# Shaping a minibinder against an ASCH domain protein

We start with a 79-residue minibinder that lays its second helix across the strands and an adjoining loop of its target, an ASCH domain-containing protein from Enterobacterales.

Here is the target: MISKEILAAKYPTAVYAAFGDSSELADELAELIASGVKTGSCGSLAGCIEENAFPVIGAYGIVENGSGVPVCVIRTTRLHLLRFSEMTDELARKEREGDLSLDYWKKEHQRFFEGEGTFTEDMEVIFEEFSLIERIQ

And here is our starting design: SNEEFDLDAIRAVAKKTFEEEGETDENIRTSLFAQYQLQLIREFQKGKTMSELKALLAEKIRRGVAAIRAGVPLVDISV

A model of the two together, with the target as the first chain:
Amino acid sequence: MISKEILAAKYPTAVYAAFGDSSELADELAELIASGVKTGSCGSLAGCIEENAFPVIGAYGIVENGSGVPVCVIRTTRLHLLRFSEMTDELARKEREGDLSLDYWKKEHQRFFEGEGTFTEDMEVIFEEFSLIERIQ
Amino acid sequence: SNEEFDLDAIRAVAKKTFEEEGETDENIRTSLFAQYQLQLIREFQKGKTMSELKALLAEKIRRGVAAIRAGVPLVDISV
Repeated sequence: MISKEILAAKYPTAVYAAFGDSSELADELAELIASGVKTGSCGSLAGCIEENAFPVIGAYGIVENGSGVPVCVIRTTRLHLLRFSEMTDELARKEREGDLSLDYWKKEHQRFFEGEGTFTEDMEVIFEEFSLIERIQ
Repeated sequence: SNEEFDLDAIRAVAKKTFEEEGETDENIRTSLFAQYQLQLIREFQKGKTMSELKALLAEKIRRGVAAIRAGVPLVDISV
């Protein structure tokens, strides 16, 4: 098990974050990432601007579960800036949600962006691809 | 300023510049474009005009493509 101090020393520039908008979803998404099968995530451009939190290719991230516990380290490998209506089956599948369909992806992300207050069909979204670097034991 | 950030105009500059540089790898094009556009949005918020942003984007793309050809991995391209 890597201590918090060792983790911070190994990845001093990493951003810590949980995925999803509930503790239960954060637990599920963290396991999908830590298993190496979930390799994508999507957020709103407006949200990135509001929080001044932009993804950067090559940056490290430390994924937290729904209890705030680090579970794995990822590295951003690709970025896509597109409109919500332009999302593709291929990218949506990388989020590993539901039946993996674009329809399911759009339904769940519309719910999420509506809760955030950013949703429109032509809203700009940032789709981030990442690879698993290591699991945190 | 009343000027809005014009994504379609920025996309057009990127497409033209990638074509001029002969970069055909869509993963490289999309990743460099997304990365540089996020920087352009920050520069726009600081007051740069769309004309200045188009010129900046073209220069960043030329330098990024040159770095890729020199063997710099995409994840190591500095912004």

Every structure and outcome I describe comes from computation rather than experiment.

Along the binder's second helix, Ser31 and Gln35 hydrogen-bond to the target's backbone, while Ala34, Leu38 and Ile41 meet largely hydrophobic surface. On one flank, Asp8 in the binder's first helix pairs with target Arg83. On the other, Val75 and Asp76 in its tail loop meet target Arg75. Each round edits the best design so far, which I call the working design.

## Round 1: S31D/Q35G

Here's my read on S31D/Q35G: a large predicted loss in affinity. Binder Ser31 and Gln35 normally bond to the backbone of target Leu79 and Ile57, respectively. With both replaced, the binder cannot be placed reliably. I can't divide the blame, and we keep the start.

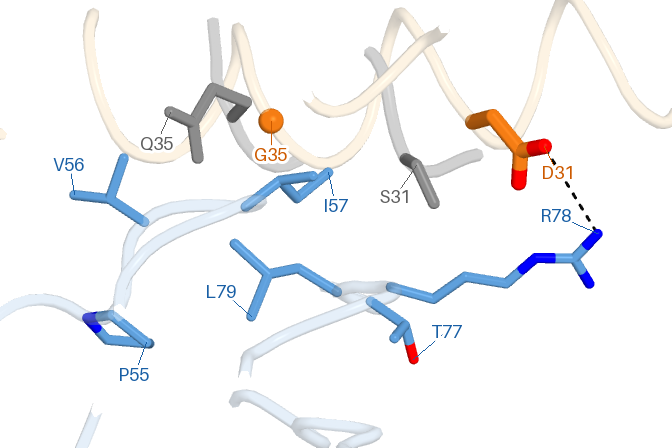
S31D/Q35G near target Val56, Ile57 and Leu79, with old side chains in gray, new in orange and target residues in blue. In every panel, a dashed line is a polar contact in that particular model; the text goes by what most predictions agree on, which may be fewer bonds.

## Round 2: R42Q/V79Q

The R42Q/V79Q variant's engagement with the target is predicted to intensify. Binder Gln42, on the second helix, gives up arginine's hydrogen bond to target Asn52 but stays against Phe54. At the binder's tip, Gln79 grazes target Gly58 and Arg75, where valine had no steady partner. Either edit could be responsible, and both enter the working design.

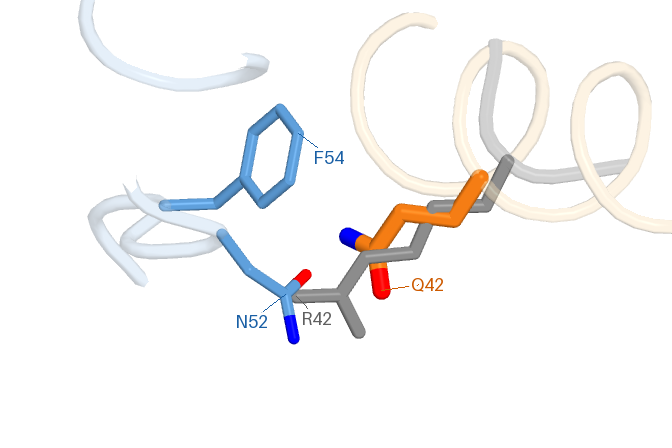
R42Q beside target Asn52 and Phe54.

## Round 3: N27Y

Relative to the working design, N27Y leaves the modelled association about the same. Tyrosine rests against target Arg78, as asparagine does. Binder Thr30 and Ser31 trade their contacts with target His80 and Leu79 for hydrogen bonds to Arg78, perhaps an even exchange. We keep asparagine.

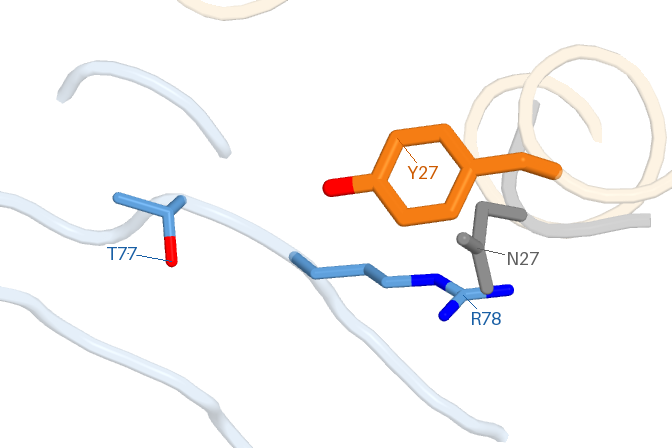
N27Y beside target Thr77 and Arg78.

## Round 4: S31D/Q45A

With S31D/Q45A, computed binding comes out far weaker than for the working design, and no dependable complex emerges. Binder Gln45 only skims target Ile49, so I suspect the aspartate, which puts a charge where serine's hydroxyl meets the backbone of target Leu79. That remains an inference, and we drop both edits.

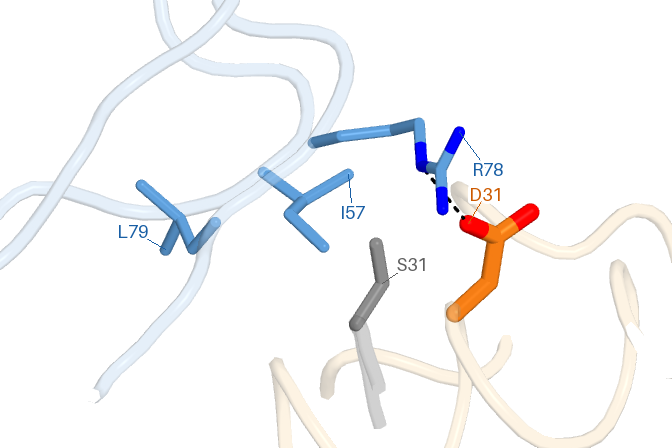
S31D near target Ile57, Arg78 and Leu79.

## Round 5: R11K/Q42K

My read on R11K/Q42K is a predicted loss in affinity. In the binder's first helix, Lys11 avoids arginine's close approach to the similarly charged target Arg83 but finds no lasting partner. Binder Lys42 still meets target Phe54, while binder Leu38 loses target Pro55. Any relief of repulsion seems outweighed, so neither edit stays.

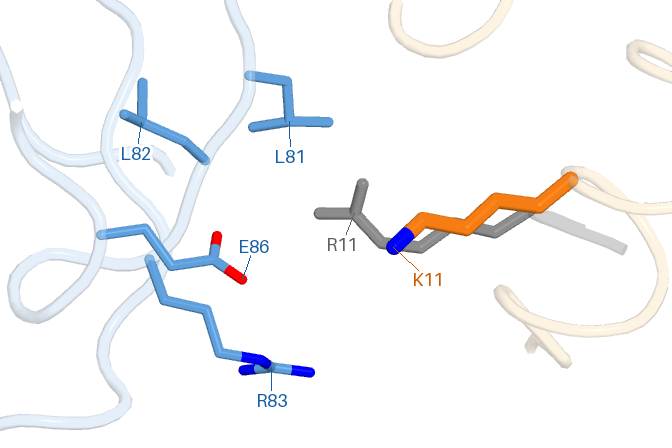
R11K near target Leu81, Arg83 and Glu86.

## Round 6: I41V

The I41V variant's predicted engagement fades sharply. Binder Ile41 spans Leu45 and Ile49 on a target helix, whereas valine, one carbon smaller, reaches only Ile49. Binder Ser31 also loses its bond to the target backbone. This hydrophobic patch appears to need isoleucine's reach, and we keep it.

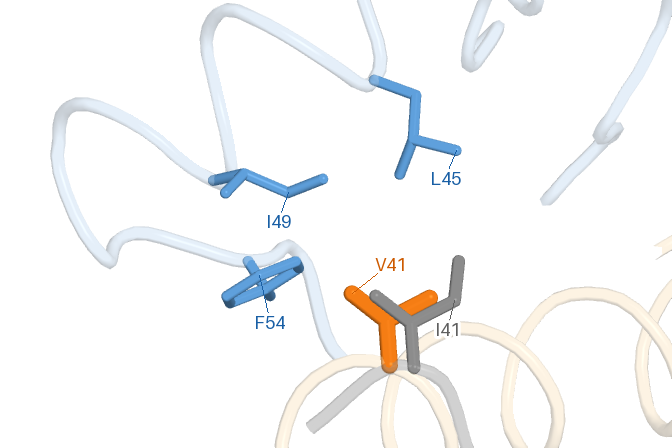
I41V among target Leu45, Ile49 and Phe54.

## Round 7: V75A

Relative to the working design, V75A greatly weakens the modelled association. Val75 in the binder's tail lies against target Arg75 and Thr77, and with alanine there is no trustworthy placement of the binder. I infer that valine's branched side chain pins the tail to this strand. Valine stays.

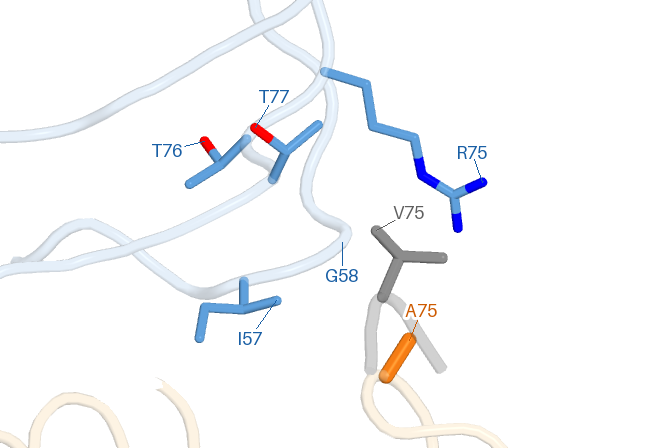
V75A beside target Arg75, Thr76 and Thr77.

## Round 8: S78F

With S78F, predicted binding comes out far stronger than for the working design. Binder Ser78 only brushes target Val56 and Ile57, but phenylalanine settles against Ile57. Binder Gln79 now bonds to that residue's backbone and meets target Gly58, while binder Gln35 adds a bond to the backbone of target Pro55. The ring probably covers hydrophobic surface and steadies its neighbours. We carry S78F forward.

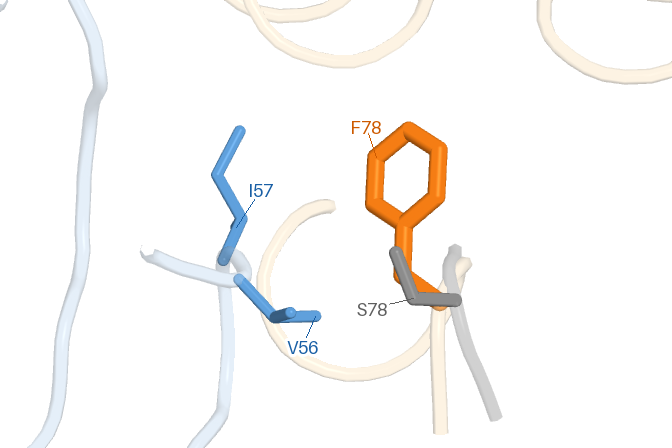
S78F beside target Val56 and Ile57.

## Round 9: L74D/V75W

Here's my read on L74D/V75W: a large drop in expected affinity. Binder Trp75 keeps valine's partners and adds target Gly58, but binder Asp76 loses its salt bridge to target Arg75. Binder Asp74, meanwhile, brings charge near hydrophobic target Ile57. Bulk, charge or both may unsettle the tail, and we take neither edit.

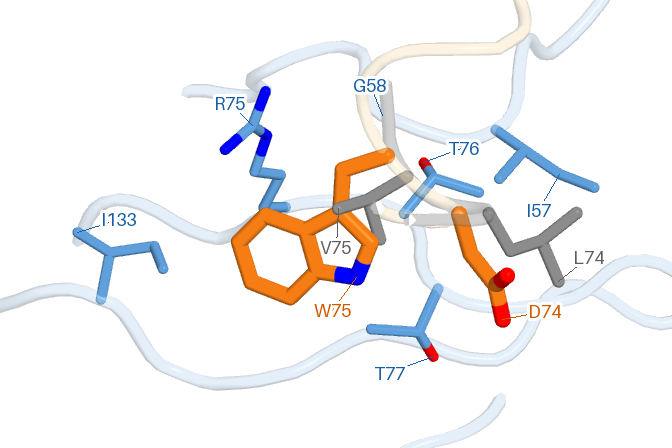
L74D/V75W near target Ile57, Gly58, Arg75 and Thr77.

## Round 10: Q35G

The Q35G variant's computed engagement falls steeply. Binder Gln35 bonds to the backbone of target Pro55 and Ile57 and leans on Val56 and Leu79. Glycine retains only a faint touch on Leu79, and the backbone bonds made by binder Ser31 and Val75 disappear too. Glycine may also loosen the helix. This edit alone does serious damage, so glutamine stays.

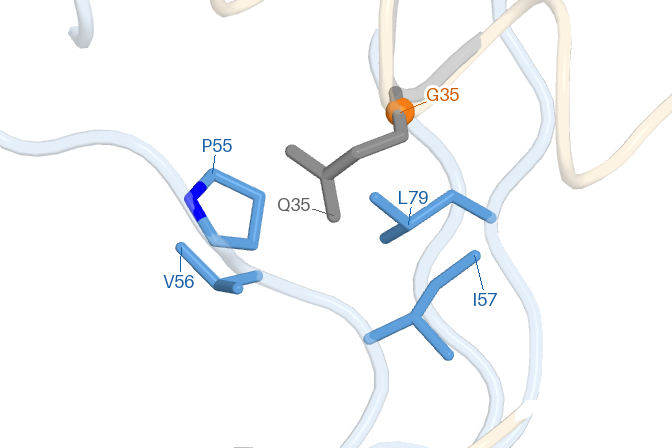
Q35G near target Pro55, Val56, Ile57 and Leu79.

## Round 11: N27D/A34Y

Against the working design, N27D/A34Y weakens the predicted association severely. Binder Asp27 gains a salt bridge to target Arg78, and binder Tyr34 extends alanine's contacts to target Leu81. Yet binder Thr30 and Ser31 lose their hold on target His80 and Leu79. Perhaps the ring props the helix off the strand, though the pairing leaves that open. We discard both.

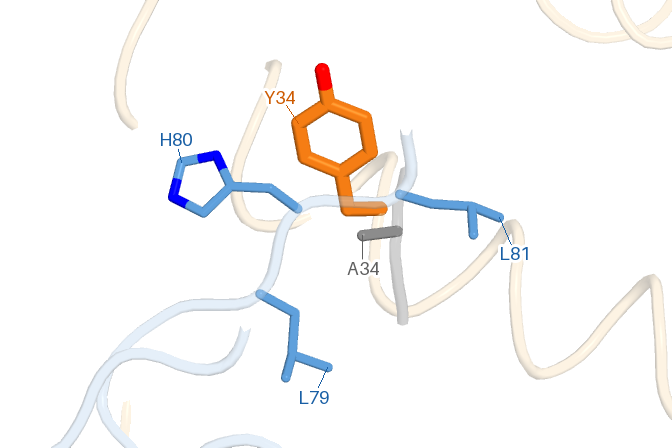
A34Y beside target Leu79, His80 and Leu81.

## Round 12: T30V

With T30V, modelled binding comes out about equal to the working design's. Valine has roughly threonine's shape and likewise meets target His80, suggesting that the hydroxyl matters little. A salt bridge appears between binder Arg11 and target Glu124 without evident benefit. We keep threonine.

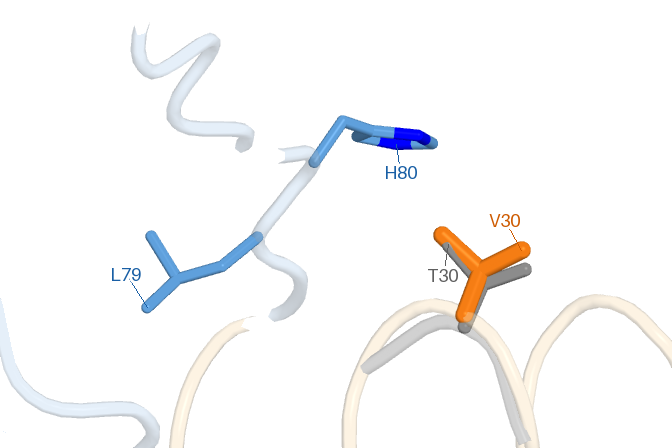
T30V beside target Leu79 and His80.

## Round 13: L7K/Q45V

My read on L7K/Q45V is no real difference in predicted affinity. Binder Lys7 turns leucine's glancing contacts into a salt bridge with target Glu124, but sits near positive Arg83. Binder Val45 fits closer to target Ile49, while binder Asn27 and Thr30 lose contacts. Gains and losses may cancel, and the working design stands.

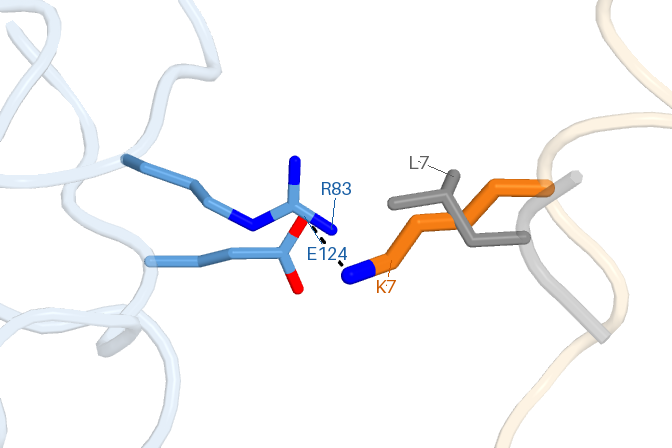
L7K near target Arg83 and Glu124.

## Round 14: Q37V

The Q37V variant's engagement is expected to strengthen. Both side chains reach from the second helix to target Leu81, but nonpolar valine plausibly suits leucine better. The first helix may help too: binder Leu7 now meets target Leu81, and binder Asp8 and Arg11 form salt bridges with target Arg83 and Glu124, respectively. Q37V joins the working design.

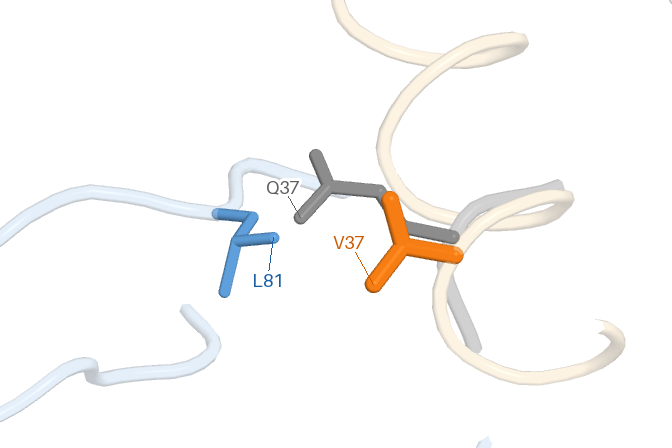
Q37V beside target Leu81.

## Round 15: Q35F

Relative to the working design, Q35F weakens the computed association. Phenylalanine lies against target Val56, Ile57 and Leu79, but its ring cannot supply glutamine's hydrogen bonds to the target backbone. Taken with glycine's larger loss, this suggests that filling the space does only part of the job. We retain glutamine.

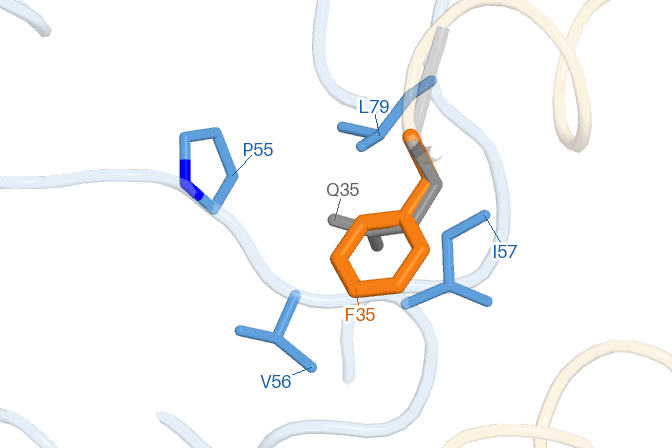
Q35F near target Pro55, Val56, Ile57 and Leu79.

## Round 16: D8E/L74F

With D8E/L74F, predicted binding comes out roughly level with the working design's. Binder Glu8 preserves the salt bridge to target Arg83. Binder Phe74 makes fuller contact with target Ile57 than leucine does, but binder Val75 loses its backbone bond to target Arg75, possibly offsetting that. Neither edit is kept.

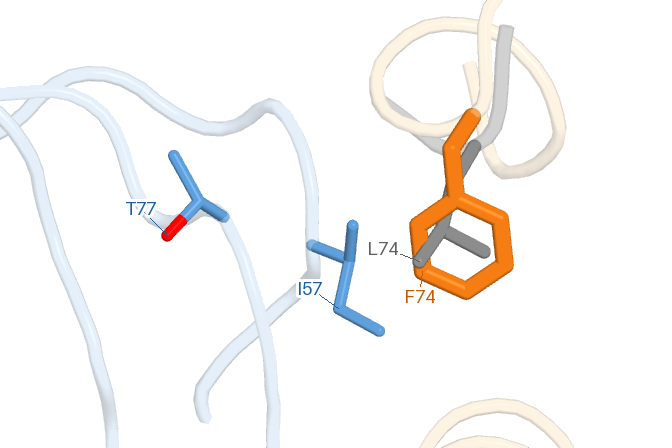
L74F beside target Ile57 and Thr77.

## Round 17: L7Y

Here's my read on L7Y: essentially unchanged predicted affinity. Binder Tyr7 stays against target Glu124 and exchanges target Leu81 for Leu45, while binder Arg11 gains a bond to the backbone of target Leu81. The position seems accommodating, and we stay with leucine.

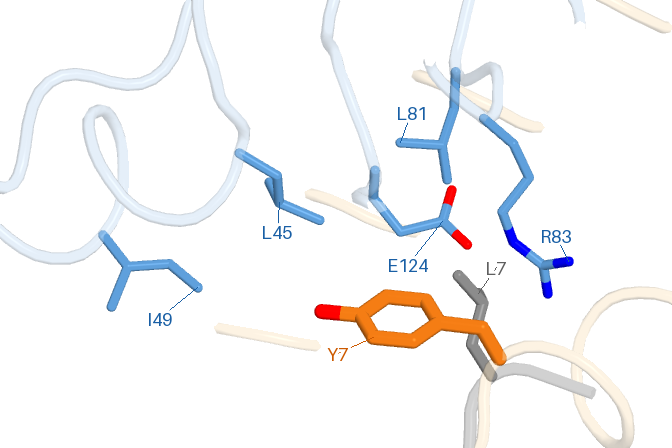
L7Y among target Leu45, Leu81 and Glu124.

## Round 18: N27Q

The N27Q variant's modelled engagement remains steady. Glutamine keeps asparagine's contact with target Arg78 and adds a hydrogen bond to it. The contacts don't explain why that brings no gain. Asparagine stays.

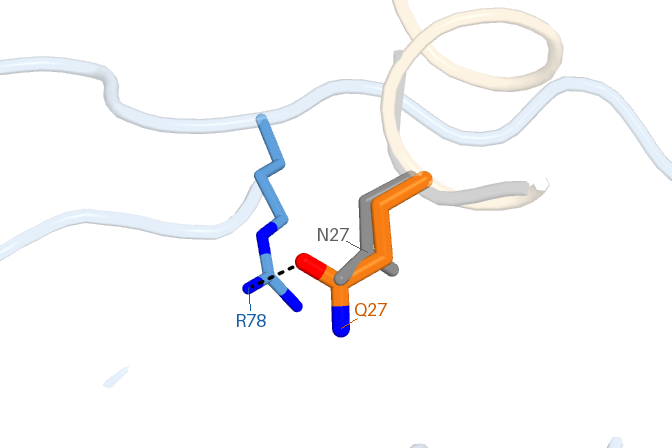
N27Q beside target Arg78.

## What this target wants from a binder

The best design overall carries Q37V/R42Q/S78F/V79Q. It is predicted to bind far better than the start, with a confidently modelled interface.

Here is its sequence: SNEEFDLDAIRAVAKKTFEEEGETDENIRTSLFAQYVLQLIQEFQKGKTMSELKALLAEKIRRGVAAIRAGVPLVDIFQ

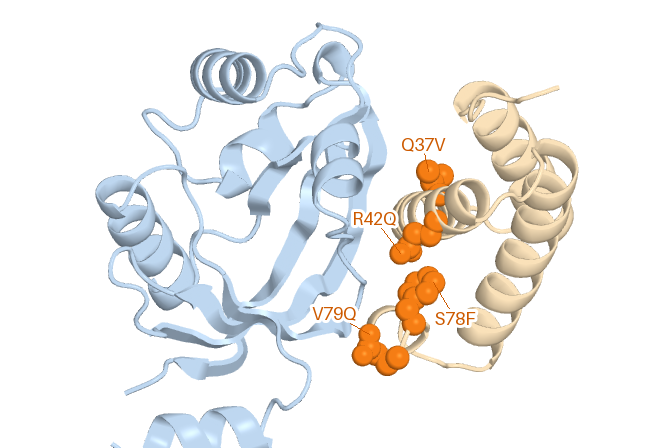
The whole final complex, with the target in pale blue, the binder in pale orange and side chains that differ from the start as orange spheres.

The predictions favor a second helix that combines backbone recognition with a close hydrophobic fit. Binder Ser31 and Gln35 offer neutral, polar side chains to the target's backbone, beside a small Ala34. Binder Val37, Leu38 and Ile41 supply nonpolar surface for target Leu81, Phe54, Leu45 and Ile49.

In the binder's tail, they favor branched Val75 and acidic Asp76 at target Arg75, and aromatic Phe78 against target Ile57. Glutamines at binder positions 42 and 79 are favored as a pair. Binder positions 7, 27 and 30 look tolerant, and extra polar contacts there bring no clear reward.

The predictions argue against shrinking binder Ile41 or Val75, or removing Gln35's amide. More tentatively, because these edits come in pairs, they disfavor aspartate at binder positions 31 and 74 and bulky rings at 34 and 75.